The binder covers a patch of the bacterial tRNA threonylcarbamoyladenosine biosynthesis protein TsaE made up of an exposed strand edge, the loops around it and a short acidic helix. The binder's first strand pairs with that edge, while its second strand and second helix lie on either side.

Target: MRGPGSPGREGGEEGQGVRGLGPRDVVPECRRGGEAVILSEGDLILWGERIGGEVERPVFLGLRGQLGAGKSVLARAIARGAGVEGTMPSPTFNLLFRYEGRDGQEVVHMDLYRLRDPEELWELGWEELGHGPELVLVEWPERAGDHLPEDRWDIHLTLPDPGSAFRRVQVHRSGAPPHLPGFPVQLESS

Starting minibinder, 83 residues: MSRLAFFIVITVKNPGAAPEIVVEVYEAKAEEYEEEGMSDEDLRRFIRQIKEAFEEGEFKDAEEAQELFEEKFEEFEEEIAEE

The two are predicted to dock like this:
Amino acid sequence: MRGPGSPGREGGEEGQGVRGLGPRDVVPECRRGGEAVILSEGDLILWGERIGGEVERPVFLGLRGQLGAGKSVLARAIARGAGVEGTMPSPTFNLLFRYEGRDGQEVVHMDLYRLRDPEELWELGWEELGHGPELVLVEWPERAGDHLPEDRWDIHLTLPDPGSAFRRVQVHRSGAPPHLPGFPVQLESS
Amino acid sequence: MSRLAFFIVITVKNPGAAPEIVVEVYEAKAEEYEEEGMSDEDLRRFIRQIKEAFEEGEFKDAEEAQELFEEKFEEFEEEIAEE
């Protein structure tokens, strides 16, 4: 893992929504961080599939949020966008799942929920495993403390209300990761 | 709970209707295994046991491989709990 370079500032604008565009007529790419939106579960899945299909590698995506906020839904959507089929459980700590996707592209999936001490990652060669030209998905990345890669996105999912079918999605950039695709908007259908 | 000094990498090839599951045990550094009451010998024994279990097992998906790991890890923790 490289040390910090010239880290960017915290994200800029937050909470700006985009109305009624078609699936391909979404907001511009997520570049600076701080972009936020409220998505239905279907639109979260669509956005995840776009990420998996479009984002350049290598890329590290931390998925943050409380239990039930949609981290695993998003992780599976991203993996499907990269061409992964079949079931994808949320891994336990000592398991790292590596999935073969489209065109030999790989998706790595880890869940750090049960990580007790971030220093455990150093002794396990963490930086070597998440280092390659892969799409790396880590749920509960905050458990890694300072061991997170310098270049990454953190995607934060929250529920606007308890039991909501919608997710508030906010992205935060560290360093210089590849840009994320813009958020989709739900097509007018009601 | 003992500190762990290894990863198990579960690779799913040709996902979909006929996936192939390949399991590899990745050890970070052998000489750094003795932590939190687990001897280097205990950890090496566990790694050997888990490798044998995965070599003998057949898995239809990633979830089954994860379940085997969890079962074996729980058994190992019980073996080393001597107090």

Every structure and binding change here is a computational prediction, not an observation. Each mutant carries one substitution in the binder and is compared with the working design, the best so far, which is initially the starting sequence.

## Position 9

Q: Val9, in the binder's first strand, rests against target Leu96 and Arg98. Is Val9→Gln predicted to be affinity-enhancing, affinity-reducing or affinity-neutral?

A: Affinity-neutral, and it is not adopted. Glutamine keeps both contacts and adds a hydrogen bond to Arg98, which may only repay the cost of taking its amide out of water.

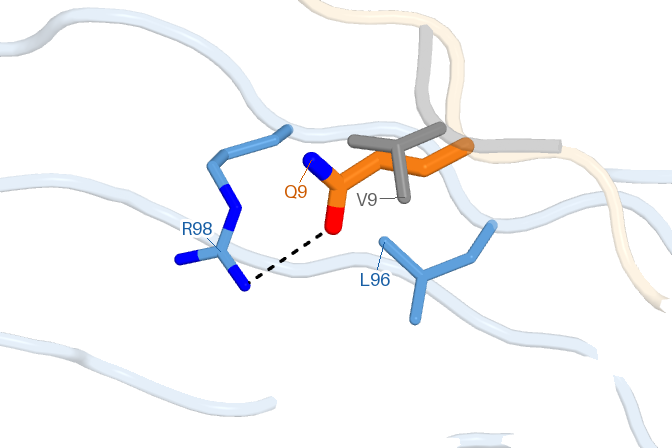
Val9→Gln beside target Leu96 and Arg98, with the old side chain gray, the new one orange and target residues blue, as in every close-up. In every panel, a dashed line is a polar contact in that particular model; some don't hold up in repeat predictions, and the text doesn't count them.

## Position 4

Q: Leu4, early in the same strand, lies against target Asn94. True or false: Leu4→Ala would cost the binder some predicted binding.

A: False; about the same binding is predicted, and the working design stands. Alanine only grazes target Asn94 and Glu120, so leucine's contact probably contributes little.

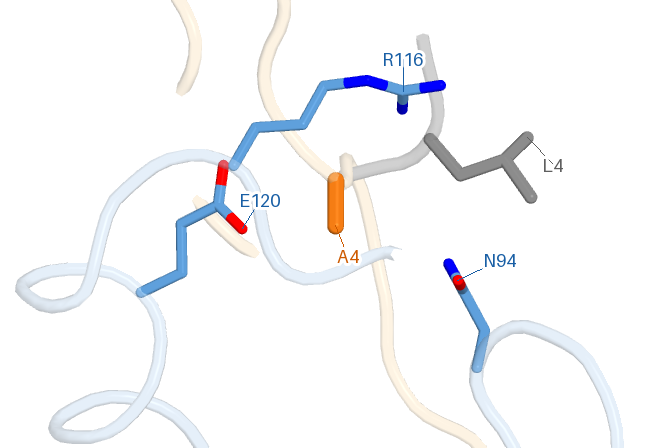
Leu4→Ala near target Asn94, Arg116 and Glu120, with the old binder laid onto the new pose.

## Position 12

Q: Binder Val12 makes backbone hydrogen bonds with target Arg98 and Glu100 and leans on Tyr99. Is Val12→Trp expected to enhance or reduce affinity?

A: It is expected to reduce it, so valine stays. The mutant has no reliably placed complex. Perhaps the large indole ring cannot fit while the strands remain paired.

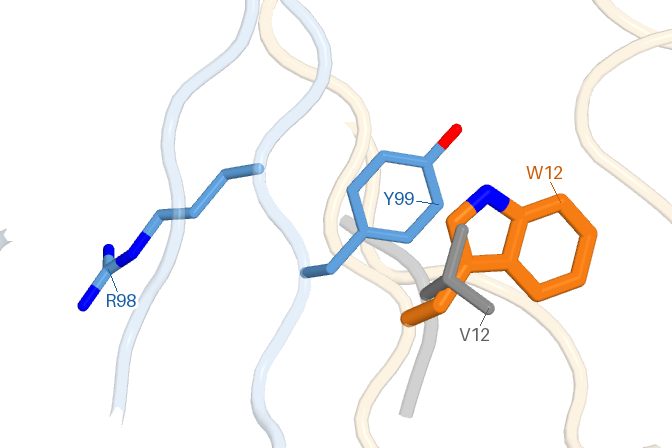
Val12→Trp with target Arg98 and Tyr99.

## Position 8

Q: Binder Ile8 pairs its backbone with target Asn94 and Leu96, and its side chain meets Leu95. How should we categorise the predicted effect of Ile8→Tyr?

A: Strongly affinity-reducing, and it is discarded. No dependable binding arrangement emerges. Isoleucine suits a strand and a leucine neighbour, whereas a longer ring with a polar tip probably crowds this spot.

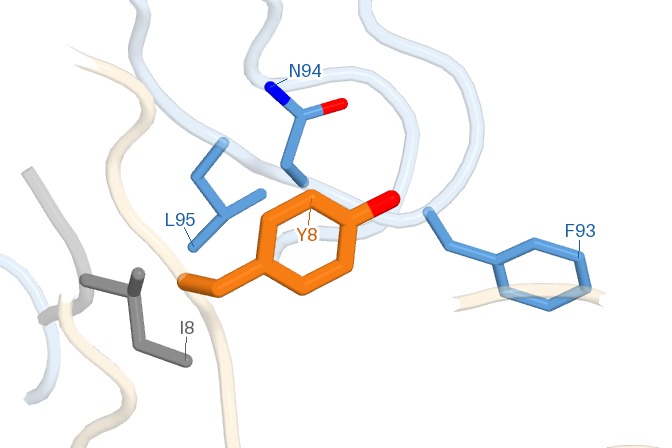
Ile8→Tyr with target Phe93, Asn94 and Leu95.

## Position 11

Q: Thr11, in the binder's first strand, touches target Arg98. True or false: Thr11→Gln would weaken predicted binding.

A: False; predicted binding holds about level, and threonine is kept. Glutamine also lies against Arg98, which apparently accepts either polar neighbour. Elsewhere, binder Phe7 picks up target Leu121 and binder Phe69 picks up Thr92, without evident benefit.

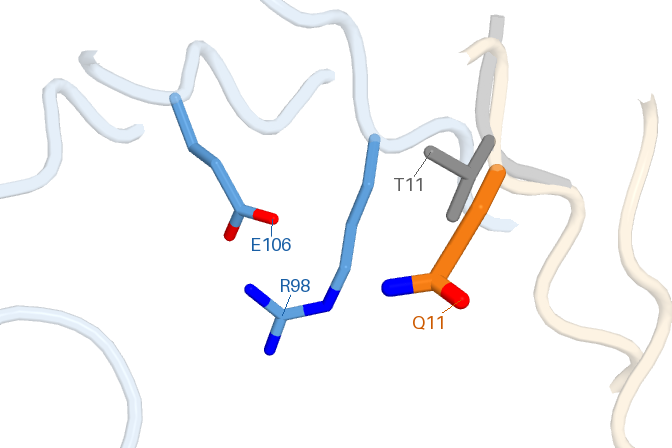
Thr11→Gln with target Arg98 and Glu106.

## Position 62

Q: Ala62, in the binder's second helix, sits against target Pro89 and Phe97. Should we expect Ala62→Arg to enhance or reduce affinity?

A: We should expect a large reduction, so alanine remains. The mutant cannot be placed on the target with confidence. A methyl group fits against these nonpolar rings, where a long, charged side chain likely has too little room.

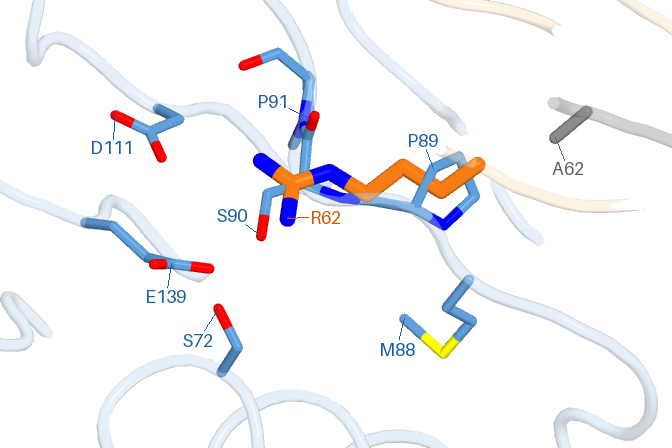
Ala62→Arg laid onto the earlier design's pose, near target Met88, Pro89, Ser90 and Pro91.

## Position 28

Q: Ala28, in the binder's second strand, contacts target Glu123. Which predicted category fits Ala28→Glu: enhancing, reducing or neutral?

A: Neutral, leaving the working design as it is. Glutamate still rests on Glu123. Like charges might repel, but the flexible side chain may turn its carboxylate toward water.

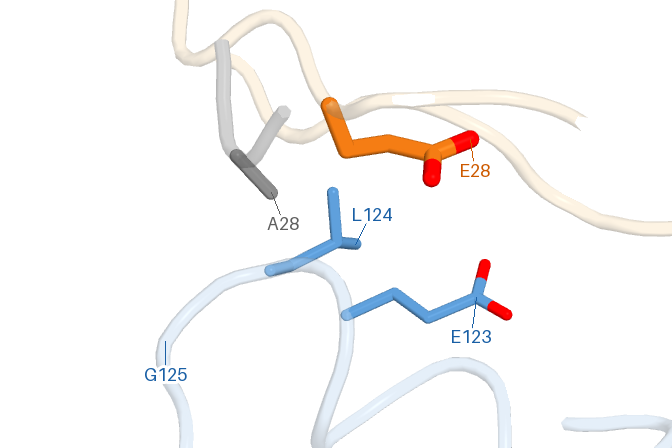
Ala28→Glu with target Glu123, Leu124 and Gly125.

## Position 35

Q: Glu35, in a binder loop, has no lasting contact with the target. True or false: Glu35→Phe would lose some predicted binding.

A: False; predicted binding improves, and this mutant becomes the working design. Phenylalanine merely brushes target Asn94. Binder Ala5 and Phe7 now reach target Leu121, while Phe7 leaves Leu124. These contacts do not clearly explain the gain, which may come from the loop settling differently or from having less negative charge near an acidic surface.

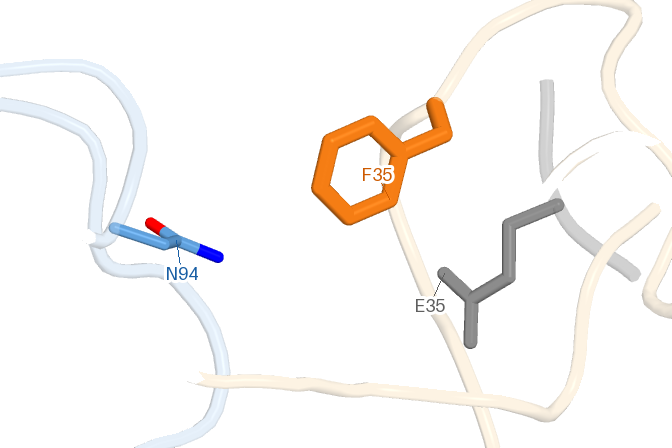
Glu35→Phe near target Asn94, with the old binder laid onto the new pose.

## Position 73

Q: Phe73, in the binder's second helix, lies against target Phe93. Is Phe73→Met expected to raise or lower affinity?

A: It is expected to lower it, so phenylalanine stays. Methionine hardly reaches Phe93, suggesting that a flexible chain is a poor replacement for ring against ring. Binder Ala5 and Phe7 also lose target Leu121, and binder Ala28 loses Leu124. Binder Phe7 regains Leu124 and binder Asn14 forms a backbone hydrogen bond to Glu100, evidently without compensating.

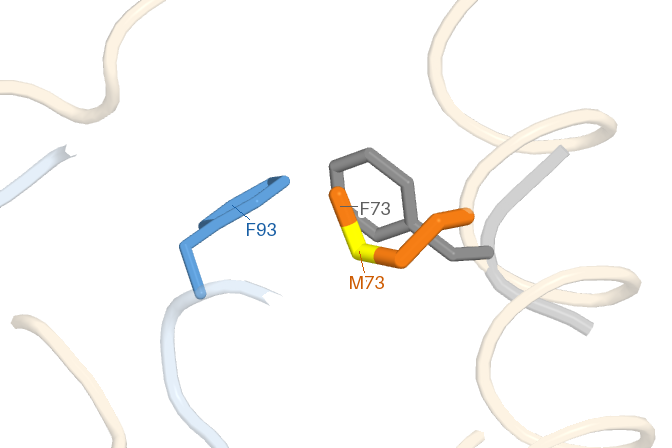
Phe73→Met with target Phe93.

## Position 6

Q: Binder Phe6, in the first strand, lies on target Asn94 and makes a backbone hydrogen bond to it. Is Phe6→His, by prediction, enhancing, reducing or neutral for affinity?

A: Sharply reducing, and it is dropped. No trustworthy pose results. Histidine could offer the same backbone bond, so the likely problem is its smaller, more polar ring, which may support the binder's own packing less well.

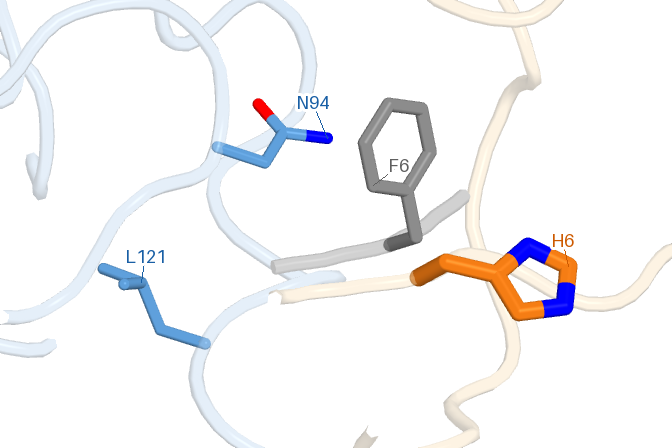
Phe6→His with target Asn94 and Leu121.

## Position 10

Q: Binder Ile10 nestles against target Leu95 and Phe97 while pairing its backbone with Leu96 and Arg98. True or false: Ile10→Trp would cost predicted binding.

A: True, much of it is predicted to be lost, and isoleucine is retained. The mutant finds no convincing position on the target. Tryptophan is hydrophobic too, but its bulk would plausibly push the paired strands apart.

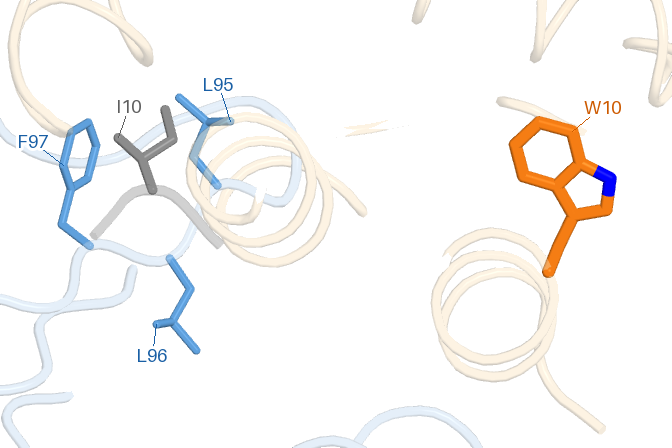
Ile10→Trp laid onto the earlier design's pose, with target Leu95, Leu96 and Phe97.

## Position 69

Q: Phe69, in the binder's second helix, contacts target Phe93 and Leu95. Is Phe69→Tyr expected to be affinity-enhancing or affinity-reducing?

A: It is expected to be enhancing, and it joins Glu35→Phe in the working design. Tyrosine keeps both contacts, adds target Thr92 and hydrogen-bonds to the backbone of Phe93. Binder Asn14 also gains a backbone hydrogen bond to target Glu100. The likely advantage is a hydroxyl that finds a partner while the ring's packing is preserved.

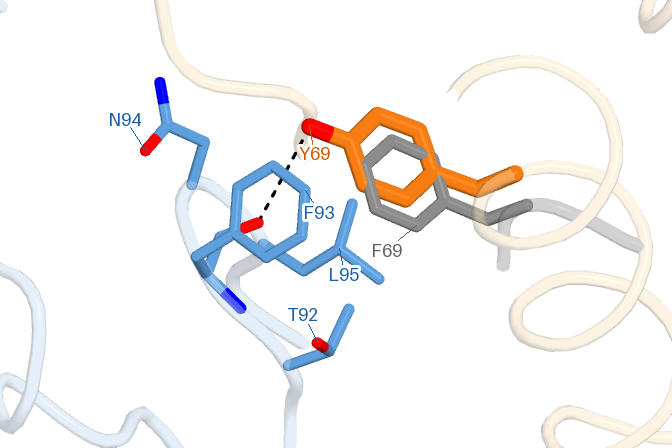
Phe69→Tyr with target Thr92, Phe93, Asn94 and Leu95.

## Position 5

Q: Ala5, in the binder's first strand, has no consistent target contact in the current working design. How would you classify the predicted effect of Ala5→Val on affinity?

A: As reducing, so alanine stays. Valine just skims target Glu120, and binder Lys13 gains contact with target Glu100. Valine usually suits a strand, and these contacts do not explain the loss.

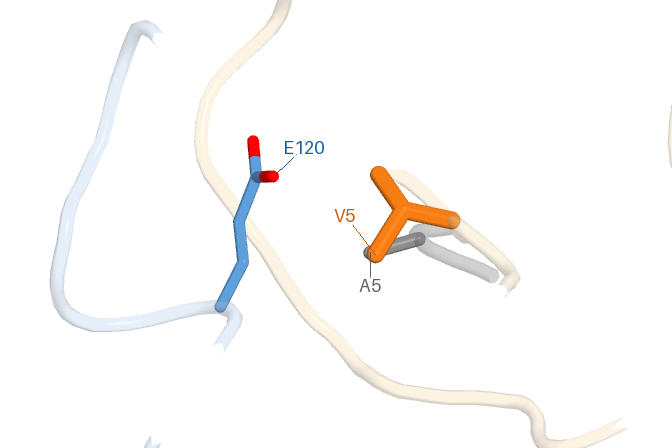
Ala5→Val with target Glu120.

## Position 7

Q: Phe7, in the binder's first strand, touches target Asn94, Leu121 and Leu124. True or false: Phe7→Trp would give up some predicted binding.

A: False; it gains predicted binding and is carried forward. Tryptophan keeps those neighbours, extends to target Leu95, Met110, Leu115 and Glu120, and hydrogen-bonds to the Glu120 backbone. It probably fills a largely hydrophobic hollow more completely, with its ring NH available as a donor. Binder Ala30 now meets target Asp117, to which binder Glu31 and Glu32 make backbone hydrogen bonds. Binder Phe6 stops packing against target Asn94, and binder Ala28 leaves Leu124.

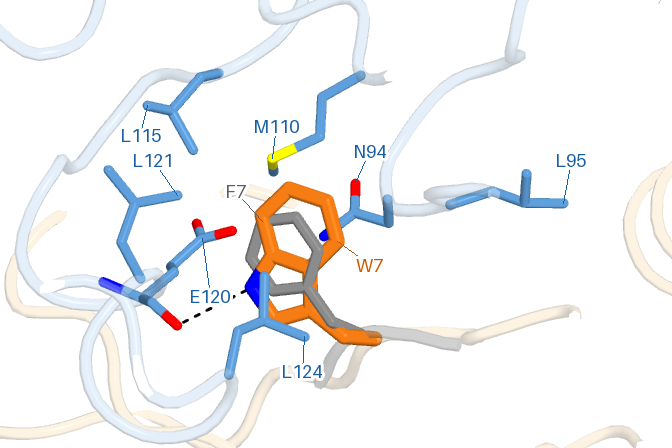
Phe7→Trp with target Asn94, Leu95, Met110, Leu115, Glu120, Leu121 and Leu124.

## Position 32

Q: Glu32, in a binder loop, makes a backbone hydrogen bond to target Asp117. Do we expect Glu32→Asn to enhance or reduce affinity?

A: We expect it to reduce affinity, and glutamate remains. Asparagine loses that bond and scarcely meets Asp117, and binder Glu70 loses its hydrogen bond to target Thr92. Binder Phe6 and Gln66 gain packing with target Asn94 and Pro89, respectively. Since the Asp117 bond uses the binder's backbone, a shift in loop shape is a plausible cause.

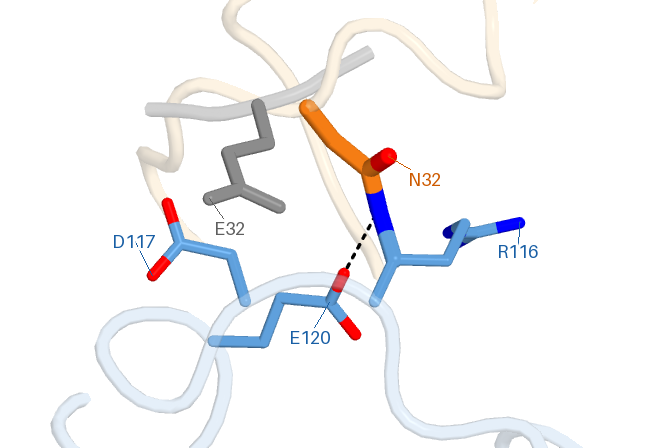
Glu32→Asn with target Arg116, Asp117 and Glu120.

## Position 9 again

Q: Binder Val9 still rests on target Leu96 and Arg98. Into which predicted category does Val9→Ala fall?

A: Heavily affinity-reducing, so valine is kept. No reliable complex is predicted. Glutamine was tolerated here in the starting design, so the need is probably for enough side chain to cover these neighbours, which alanine lacks.

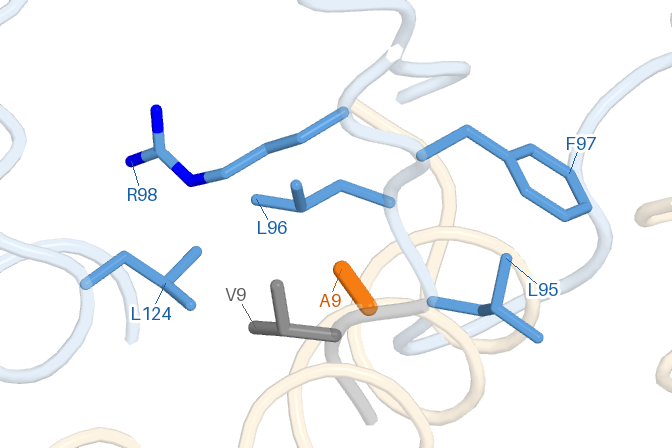
Val9→Ala laid onto the earlier design's pose, with target Leu95, Leu96, Phe97, Arg98 and Leu124.

## Position 13

Q: Lys13, at the end of the binder's first strand, only grazes target Glu100. True or false: Lys13→Ile would sacrifice predicted binding.

A: True, the predicted loss is large, and lysine stays. The mutant's placement is uncertain. So faint a contact hardly explains this, though lysine's charge may matter near Glu100, or isoleucine may disturb the adjoining binder loop.

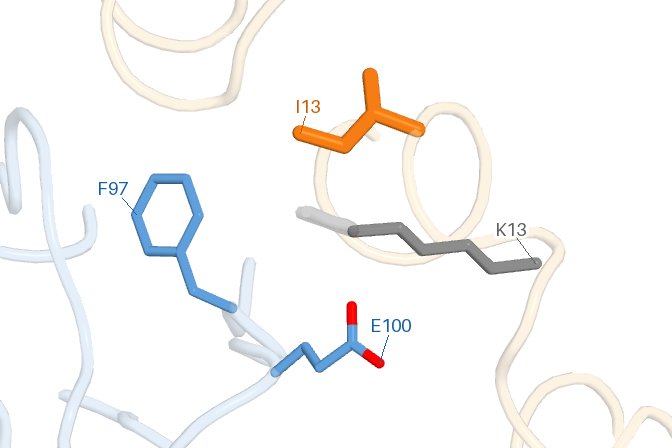
Lys13→Ile laid onto the earlier design's pose, with target Phe97 and Glu100.

## Position 27

Q: Glu27, in the binder's second strand, makes only glancing contact with target Glu123. Is Glu27→Tyr expected to strengthen or weaken binding?

A: It is expected to weaken it greatly, and it is not adopted. Tyrosine finds no stable target contact. Binder Ala30 loses target Asp117 and Glu120, and binder Glu31 loses its backbone bond to Asp117, although binder Phe6 regains packing with Asn94. The effect appears indirect, perhaps a displacement of the second strand and the following loop.

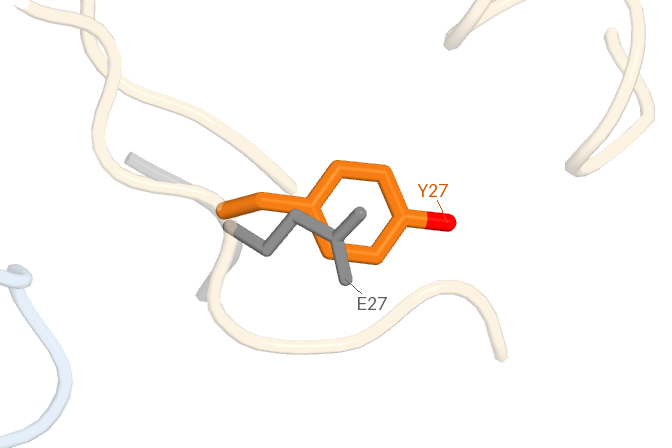
Glu27→Tyr, with no target residue close enough to be drawn.

## What the target wants

The best design carries Phe7→Trp + Glu35→Phe + Phe69→Tyr. It is predicted to bind far better than the starting design, with a confidently modelled interface.

Final sequence: MSRLAFWIVITVKNPGAAPEIVVEVYEAKAEEYEFEGMSDEDLRRFIRQIKEAFEEGEFKDAEEAQELYEEKFEEFEEEIAEE

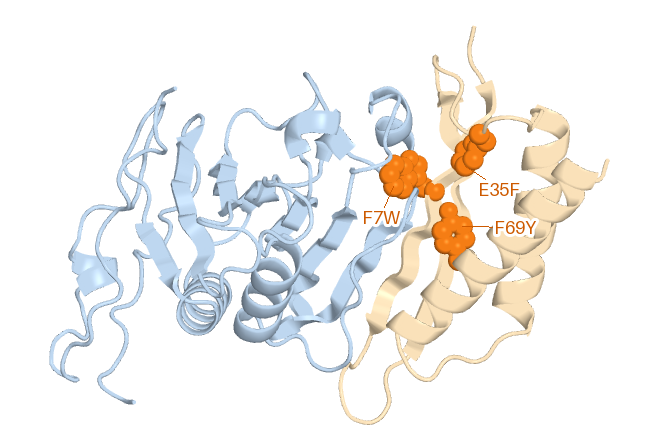
The final complex, with the target pale blue, the binder pale orange and the side chains that differ from the start shown as orange spheres.

The predictions favor a binder strand, residues 6 to 12, hydrogen-bonded along target Asn94 to Glu100. On that strand they favor phenylalanine at 6, compact branched hydrophobic residues at 8, 10 and 12, and more than a methyl group at 9. Position 7 is the place for added bulk, where tryptophan reaches target Met110, Leu115, Leu121 and Leu124 and bonds to the Glu120 backbone.

On the binder's second helix, they favor a small residue at 62, tyrosine at 69 and phenylalanine at 73, the latter two meeting target Phe93. Binder Gln66 and Glu70 hydrogen-bond to the target loop around Thr92, though neither is varied here. Binder residues 29 to 32 hold target Asp117 and Glu120 largely through backbone bonds, and phenylalanine is preferred to glutamate at nearby position 35. Binder positions 4, 11 and 28 tolerate the substitutions tried, without gain.

The predictions argue against large aromatic rings at binder positions 8, 10 and 12, arginine at 62, histidine at 6 and methionine at 73. They also discourage treating light contact as freedom to substitute, since binder Ala5, Lys13, Glu27 and Glu32 each fare better than the replacement tried.